# Designing a minibinder against a bacterial metallo-endopeptidase domain

Target, a lysine-specific metallo-endopeptidase domain-containing protein from Acidobacteriota: MSSTFTLYLKRKGGSQDSAQKAVTLLKTYLPEVIKKATGFSAADAVLVDENASPALLETDVIVYMVRDVSKSVIAKKGGSTAMAEANGNILGLTDLNLKICEVYFDRMYDGSPKELSGACYHEAAHILSNMDNSLHKDQNGFLKDSPDYNGSPTDKNNEFVGKHLGRKLSMNAGL

Starting binder, 63 residues: MKKYKVFFIKPIDNKRYQDVESEVIPLEDDYLYLEINGKEYKFYVQLRIRKKSGDVYLIVEKV

The site on the target combined a loop from Ser53 to Glu58, a strand surface carrying Tyr64 and Ile100, and a helix bearing Val73, Lys76 and Lys77. The binder's fourth strand ran across it and formed backbone hydrogen bonds with target Leu56. Charge pairs joined binder Glu28 to target Lys10 and Lys12, and binder Glu61 to target Lys76.

Every structure and effect described here was computed with a predictive model, and none was measured. Each round mutated the current lead, the best design up to that point, and was judged against it.

## The fourth strand and the Leu56 loop

Round 1 introduced Q46H+R50Q, which, per the model, enhanced recognition of the target. Binder His46 lay against target Val73, as glutamine had. Binder Gln50 gave up arginine's hydrogen bond to the backbone of target Ser53 but kept the contacts with Ala55 and Leu56. These contacts did not explain the gain, and neither mutation could be credited alone. Both were carried forward.

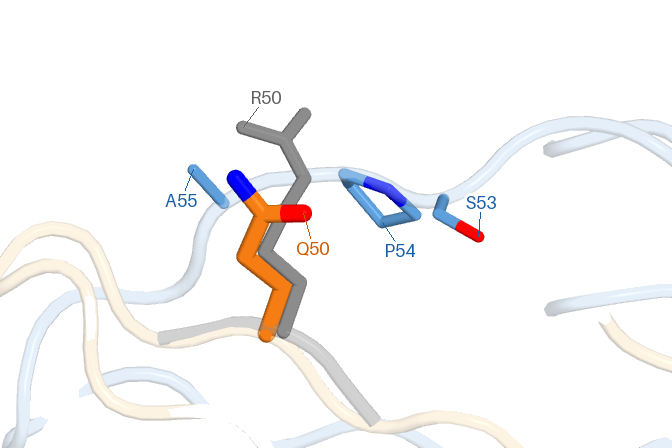
R50Q beside target Ser53, Pro54 and Ala55, with the old side chain gray, the new one orange and target residues blue. In every panel, a dashed line is a polar contact in that particular model; only those that persist from model to model count as bonds in the text.

With K51Y installed in round 2, the design was predicted to be a superior binder. The lysine had only grazed the target loop, whereas the tyrosine rested against Leu56, Leu57 and Glu58. A broad ring probably covered the leucines better than a flexible, charged chain could. This became the current lead.

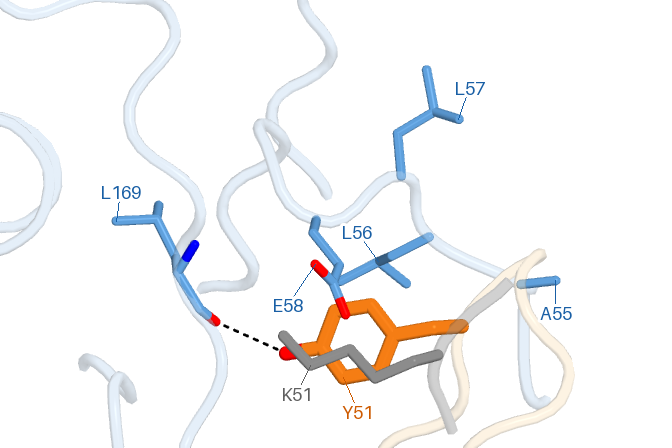
K51Y beside the target loop from Ala55 to Glu58.

With K52L+Y57S in place, the round 3 binder appeared in the model to underperform the current lead. Binder Leu52 kept the backbone bond to target Leu56, though it no longer packed there. On the fifth strand, serine lost binder Tyr57's hydrogen bond to target Ser170 and its contact with Met171. Either mutation could have been responsible.

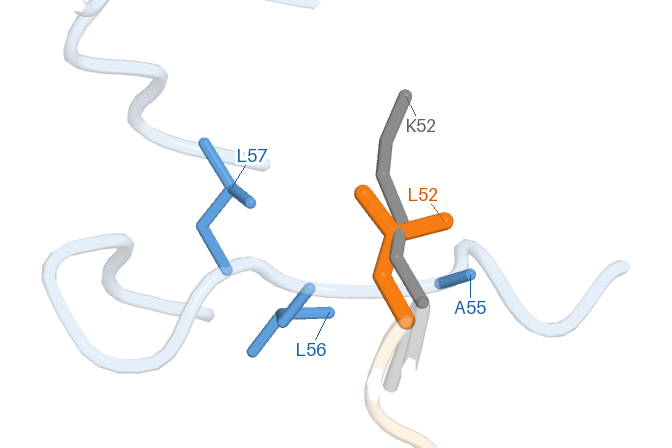
K52L beside target Ala55, Leu56 and Leu57.

Round 4 examined Y51E, and predicted binding was greatly diminished. The glutamate only skimmed target Ala55 and Leu56. It removed the ring's packing and may also have been repelled by target Glu58.

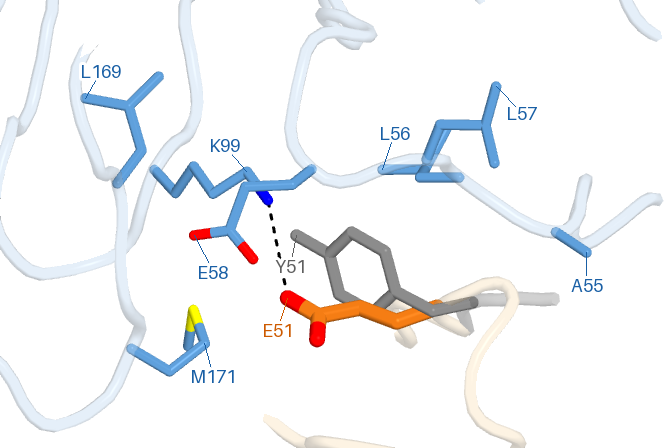
Y51E with target Leu56, Leu57 and Glu58.

Round 5 turned to L47I+K52V, which left computed binding about the same. Binder Ile47 met target Tyr64, Val73 and Ile100 just as leucine had, and binder Val52 preserved the loop contacts. Position 52 made its hydrogen bond through the backbone, which may explain why lysine seemed dispensable. The current lead was retained.

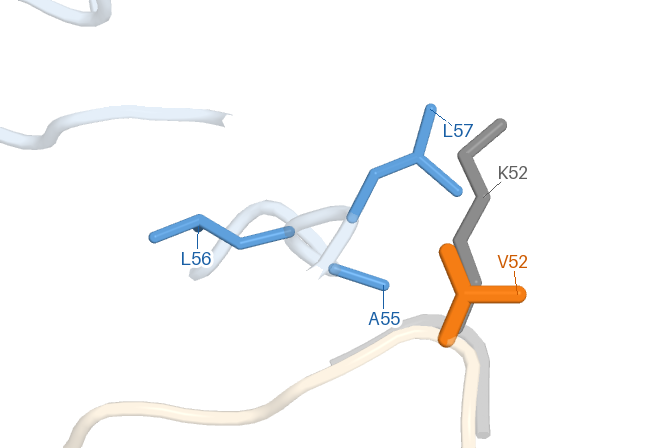
K52V beside target Ala55, Leu56 and Leu57.

## The central surface and its borders

The I59Q variant of round 6 was predicted to bind far less tightly than the current lead. Binder Ile59, on the fifth strand, had nestled among target Leu98, Ile100 and Met171, but glutamine reached only Leu98. A polar amide was probably ill suited to this hydrophobic patch.

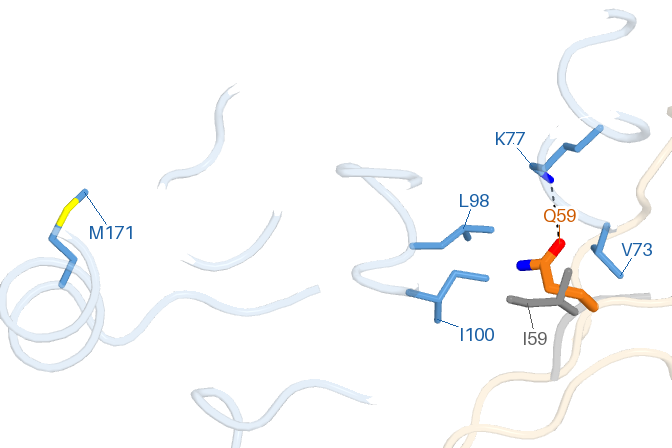
I59Q among target Leu98, Ile100 and Met171.

In round 7, per the model, Y51F impaired recognition of the target. Phenylalanine still lay against target Leu56 and Glu58 but lost Leu57. No hydrogen bond had been seen for the tyrosine hydroxyl, so it may have served to extend or position the ring.

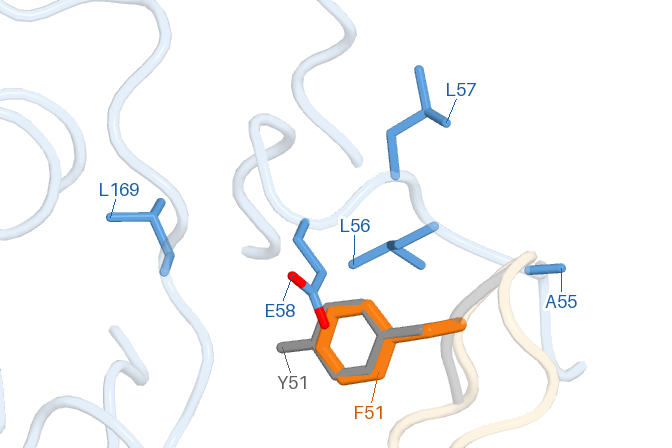
Y51F beside target Leu56, Leu57 and Glu58.

With I9W+R48E installed in round 8, the design was predicted to be a far inferior binder. In a binder loop, Trp9 added target Val73 to isoleucine's contacts with Lys76 and Lys77. Binder position 48 stayed marginal as either arginine or glutamate. Hydrogen bonds to the backbones of target Lys77 and Ser53 disappeared, but the contacts did not show which mutation caused so large a loss.

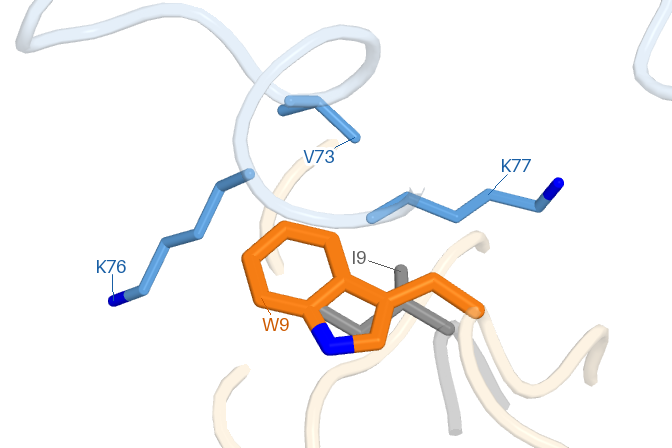
I9W beside target Val73, Lys76 and Lys77.

With Y17L in place, the round 9 binder appeared in the model to match the current lead, which was kept. This second-strand position exchanged target Leu175 for Ala173. Both lay at the end of the target chain, where contacts probably contributed little.

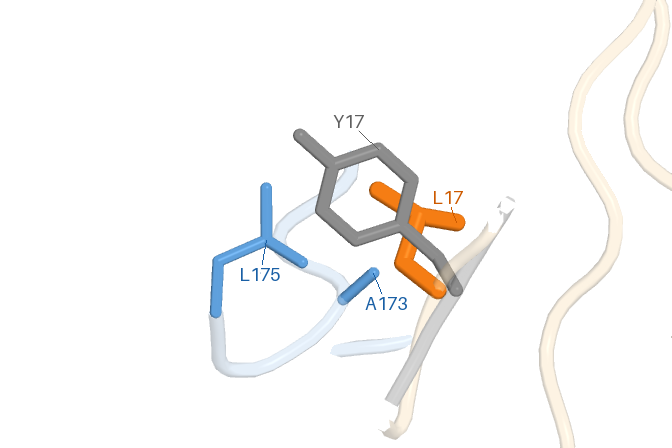
Y17L near target Ala173 and Leu175.

Round 10 examined Y51H, which diminished predicted binding. Histidine made a hydrogen bond to the backbone of target Leu56 but lost tyrosine's packing along the loop. The new bond apparently could not compensate for a smaller, more polar ring.

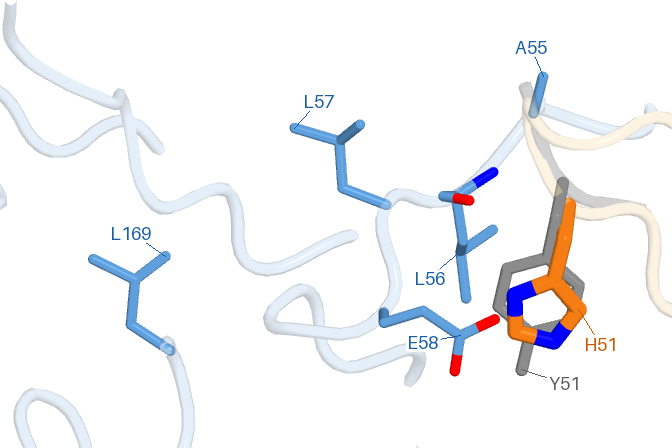
Y51H beside target Leu56, Leu57 and Glu58.

## The rim of the interface

Round 11 brought K5V, which made little difference to computed binding and was not adopted. On the binder's first strand, Lys5 had touched target Asn172, while valine found no lasting partner. That peripheral contact seemed expendable.

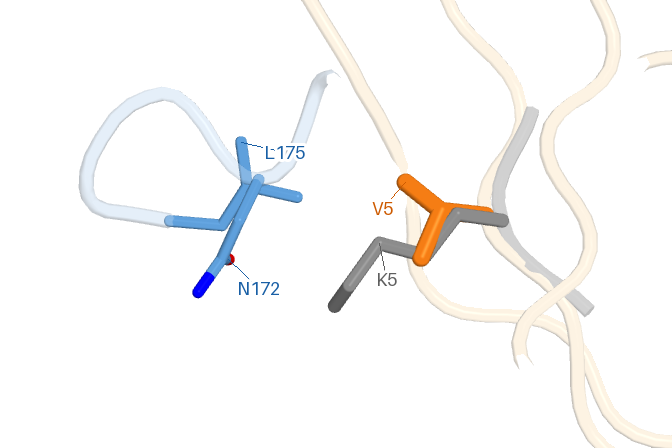
K5V near target Asn172 and Leu175.

The R16N+E28I variant of round 12 was expected to bind less tightly than the current lead. Binder loop position 16 had no stable target contact before or after. Isoleucine at 28 lost the salt bridges to target Lys10 and Lys12, and neighboring binder Asp29 lost its own to Lys12. These charge pairs were the likelier cause, although the mutations were not separated.

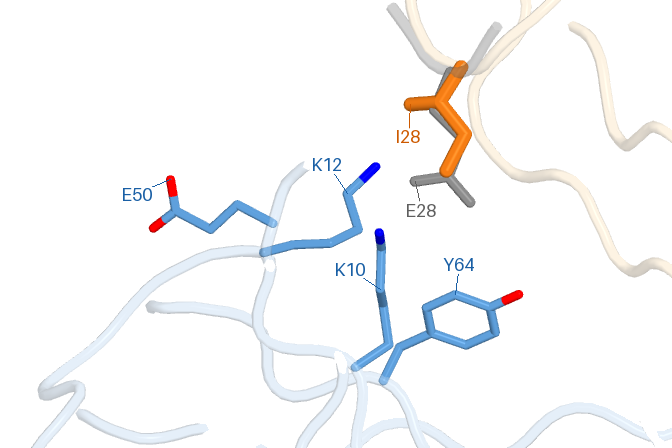
E28I with target Lys10, Lys12, Glu50 and Tyr64.

In round 13, per the model, Y17R left recognition of the target intact. Arginine only brushed target Leu175, against which tyrosine had rested. The position thus tolerated a charge as well as a leucine, and the current lead stood.

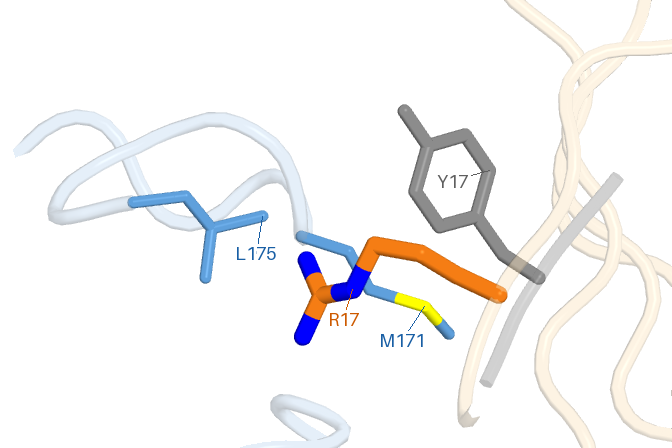
Y17R near target Met171 and Leu175.

With Y51V+Y57Q installed in round 14, the design was predicted to be a much inferior binder. Binder Val51 scarcely reached the target loop, and binder Gln57 lost the contacts with target Ser170 and Met171. Valine's short reach fitted the earlier results at 51, but removing both tyrosines at once left their shares unknown.

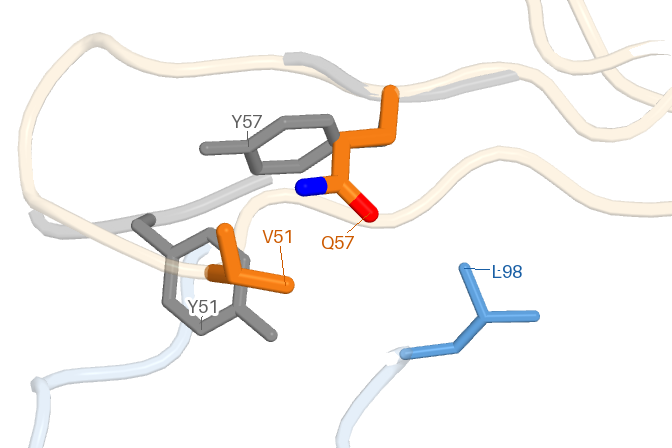
Y51V+Y57Q near target Leu98, with the old binder laid onto the new pose.

## The strand surface and its flanking lysines

With I49T in place, the round 15 binder appeared in the model to underperform the current lead. Binder Ile49, on the fourth strand, had sat loosely among target Leu56, Tyr64, Ile100 and Met171. Threonine formed a hydrogen bond to Tyr64, yet these largely nonpolar surroundings seemed to prefer a hydrophobic side chain, even a loosely fitting one.

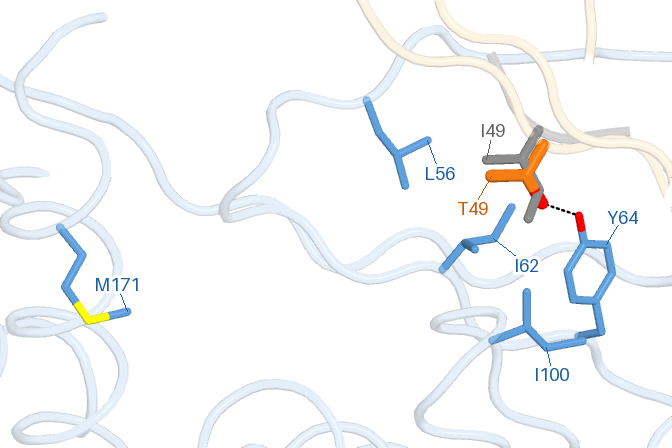
I49T among target Leu56, Tyr64, Ile100 and Met171.

Round 16 examined Y17I+L47I, and predicted binding was essentially unaffected. Binder Ile17 let go of target Leu175, while binder Ile47 kept target Tyr64 and Val73 but lost Ile100. Both positions again seemed to tolerate aliphatic replacements. Neither mutation was kept.

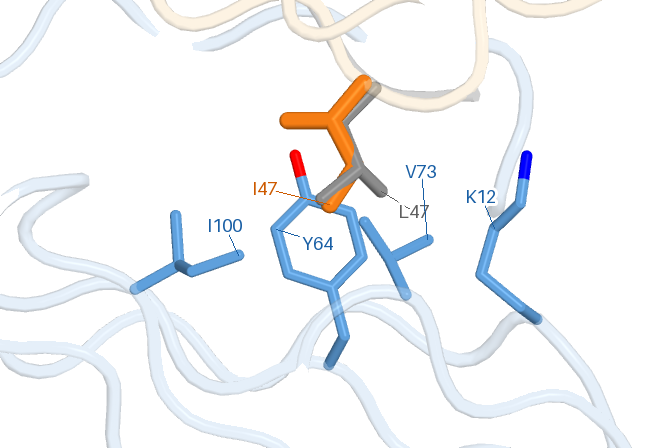
L47I beside target Tyr64, Val73 and Ile100.

Round 17 turned to E28K, which severely hurt computed binding. The salt bridges to target Lys10 and Lys12 vanished, and the new lysine made only glancing contact with target Glu50 and Asn51. Reversing the charge probably replaced attraction with repulsion, supporting the interpretation of round 12.

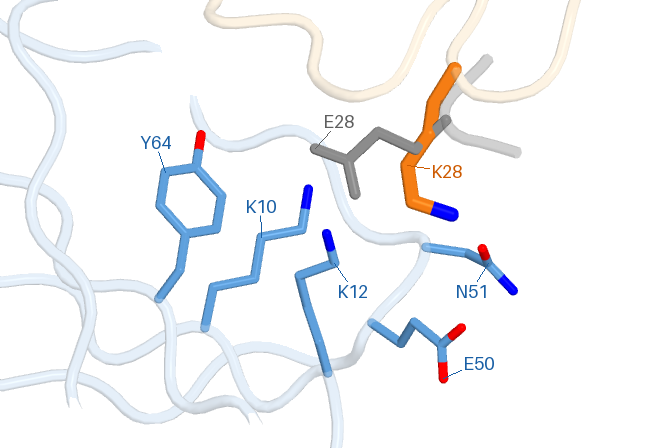
E28K with target Lys10, Lys12, Glu50 and Asn51.

The Y51N variant of round 18 was predicted to bind far less tightly than the current lead. Asparagine hardly met target Ala55 and Leu56. Since it was uncharged, the result suggested that losing the ring's surface was costly even without repulsion from target Glu58.

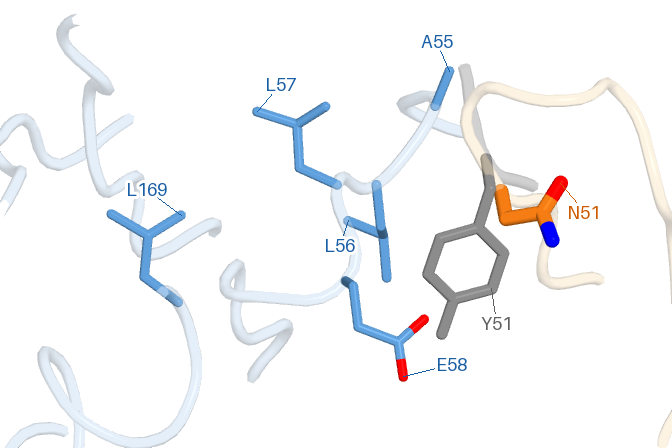
Y51N beside the target loop from Ala55 to Glu58.

In round 19, per the model, L47Y enhanced recognition of the target. Tyrosine kept leucine's contacts with target Tyr64, Val73 and Ile100, extended to Lys12 and Glu102, and formed a hydrogen bond with Glu102. Binder Glu28 also gained a hydrogen bond to target Tyr64. The ring probably covered the nonpolar surface while its hydroxyl reached a polar edge unavailable to leucine or isoleucine. This became the current lead.

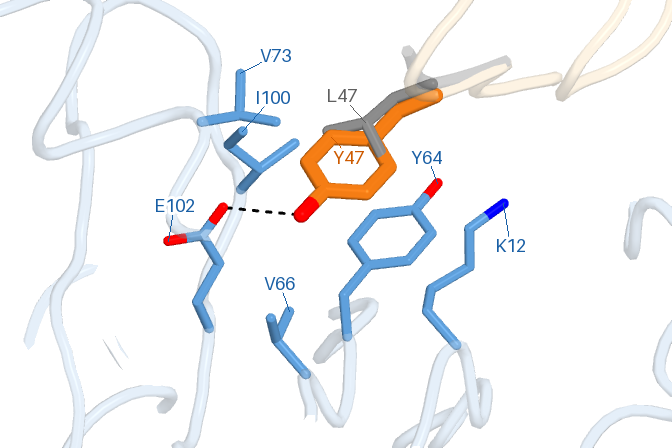
L47Y among target Lys12, Tyr64, Val73, Ile100 and Glu102.

## What the target asked of a binder

The best design overall carried Q46H+L47Y+R50Q+K51Y. It was predicted to bind far better than the starting binder, and its interface was modelled with confidence.

Final sequence: MKKYKVFFIKPIDNKRYQDVESEVIPLEDDYLYLEINGKEYKFYVHYRIQYKSGDVYLIVEKV

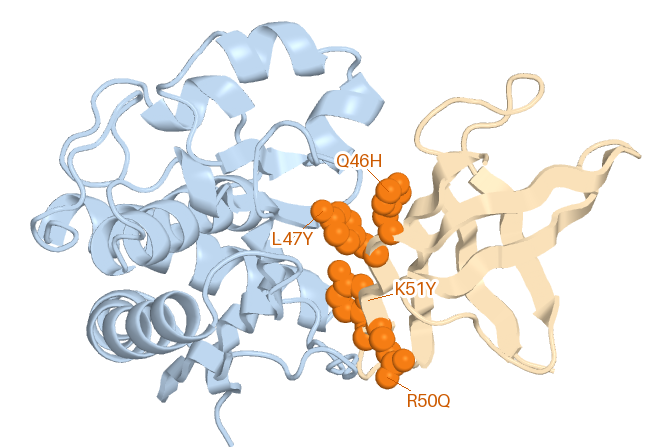
The final complex, with the target pale blue, the binder pale orange and the side chains that differ from the start as orange spheres.

The predictions favored two tyrosines on the binder's fourth strand. Tyr47 spanned the target surface from Val73 to Glu102, and Tyr51 covered the loop from Leu56 to Glu58. At 51, other rings fell short, while glutamate and asparagine fell much further. Binder positions 50 and 52 secured the same loop through backbone hydrogen bonds.

The predictions also favored hydrophobic isoleucines at binder positions 49 and 59, near target Ile100, and an acid at 28, facing target Lys10 and Lys12. His46 and Gln50 were supported only as a pair. Binder Tyr57 seemed prudent to keep, although it was never mutated alone and made no steady contact in the final model. Positions 5 and 17 were tolerant.

The changes to avoid, according to the model, were a positive charge at 28, polar side chains at 49 or 59, and any trade of Tyr51's packing for a smaller side chain, even one that offered a new hydrogen bond.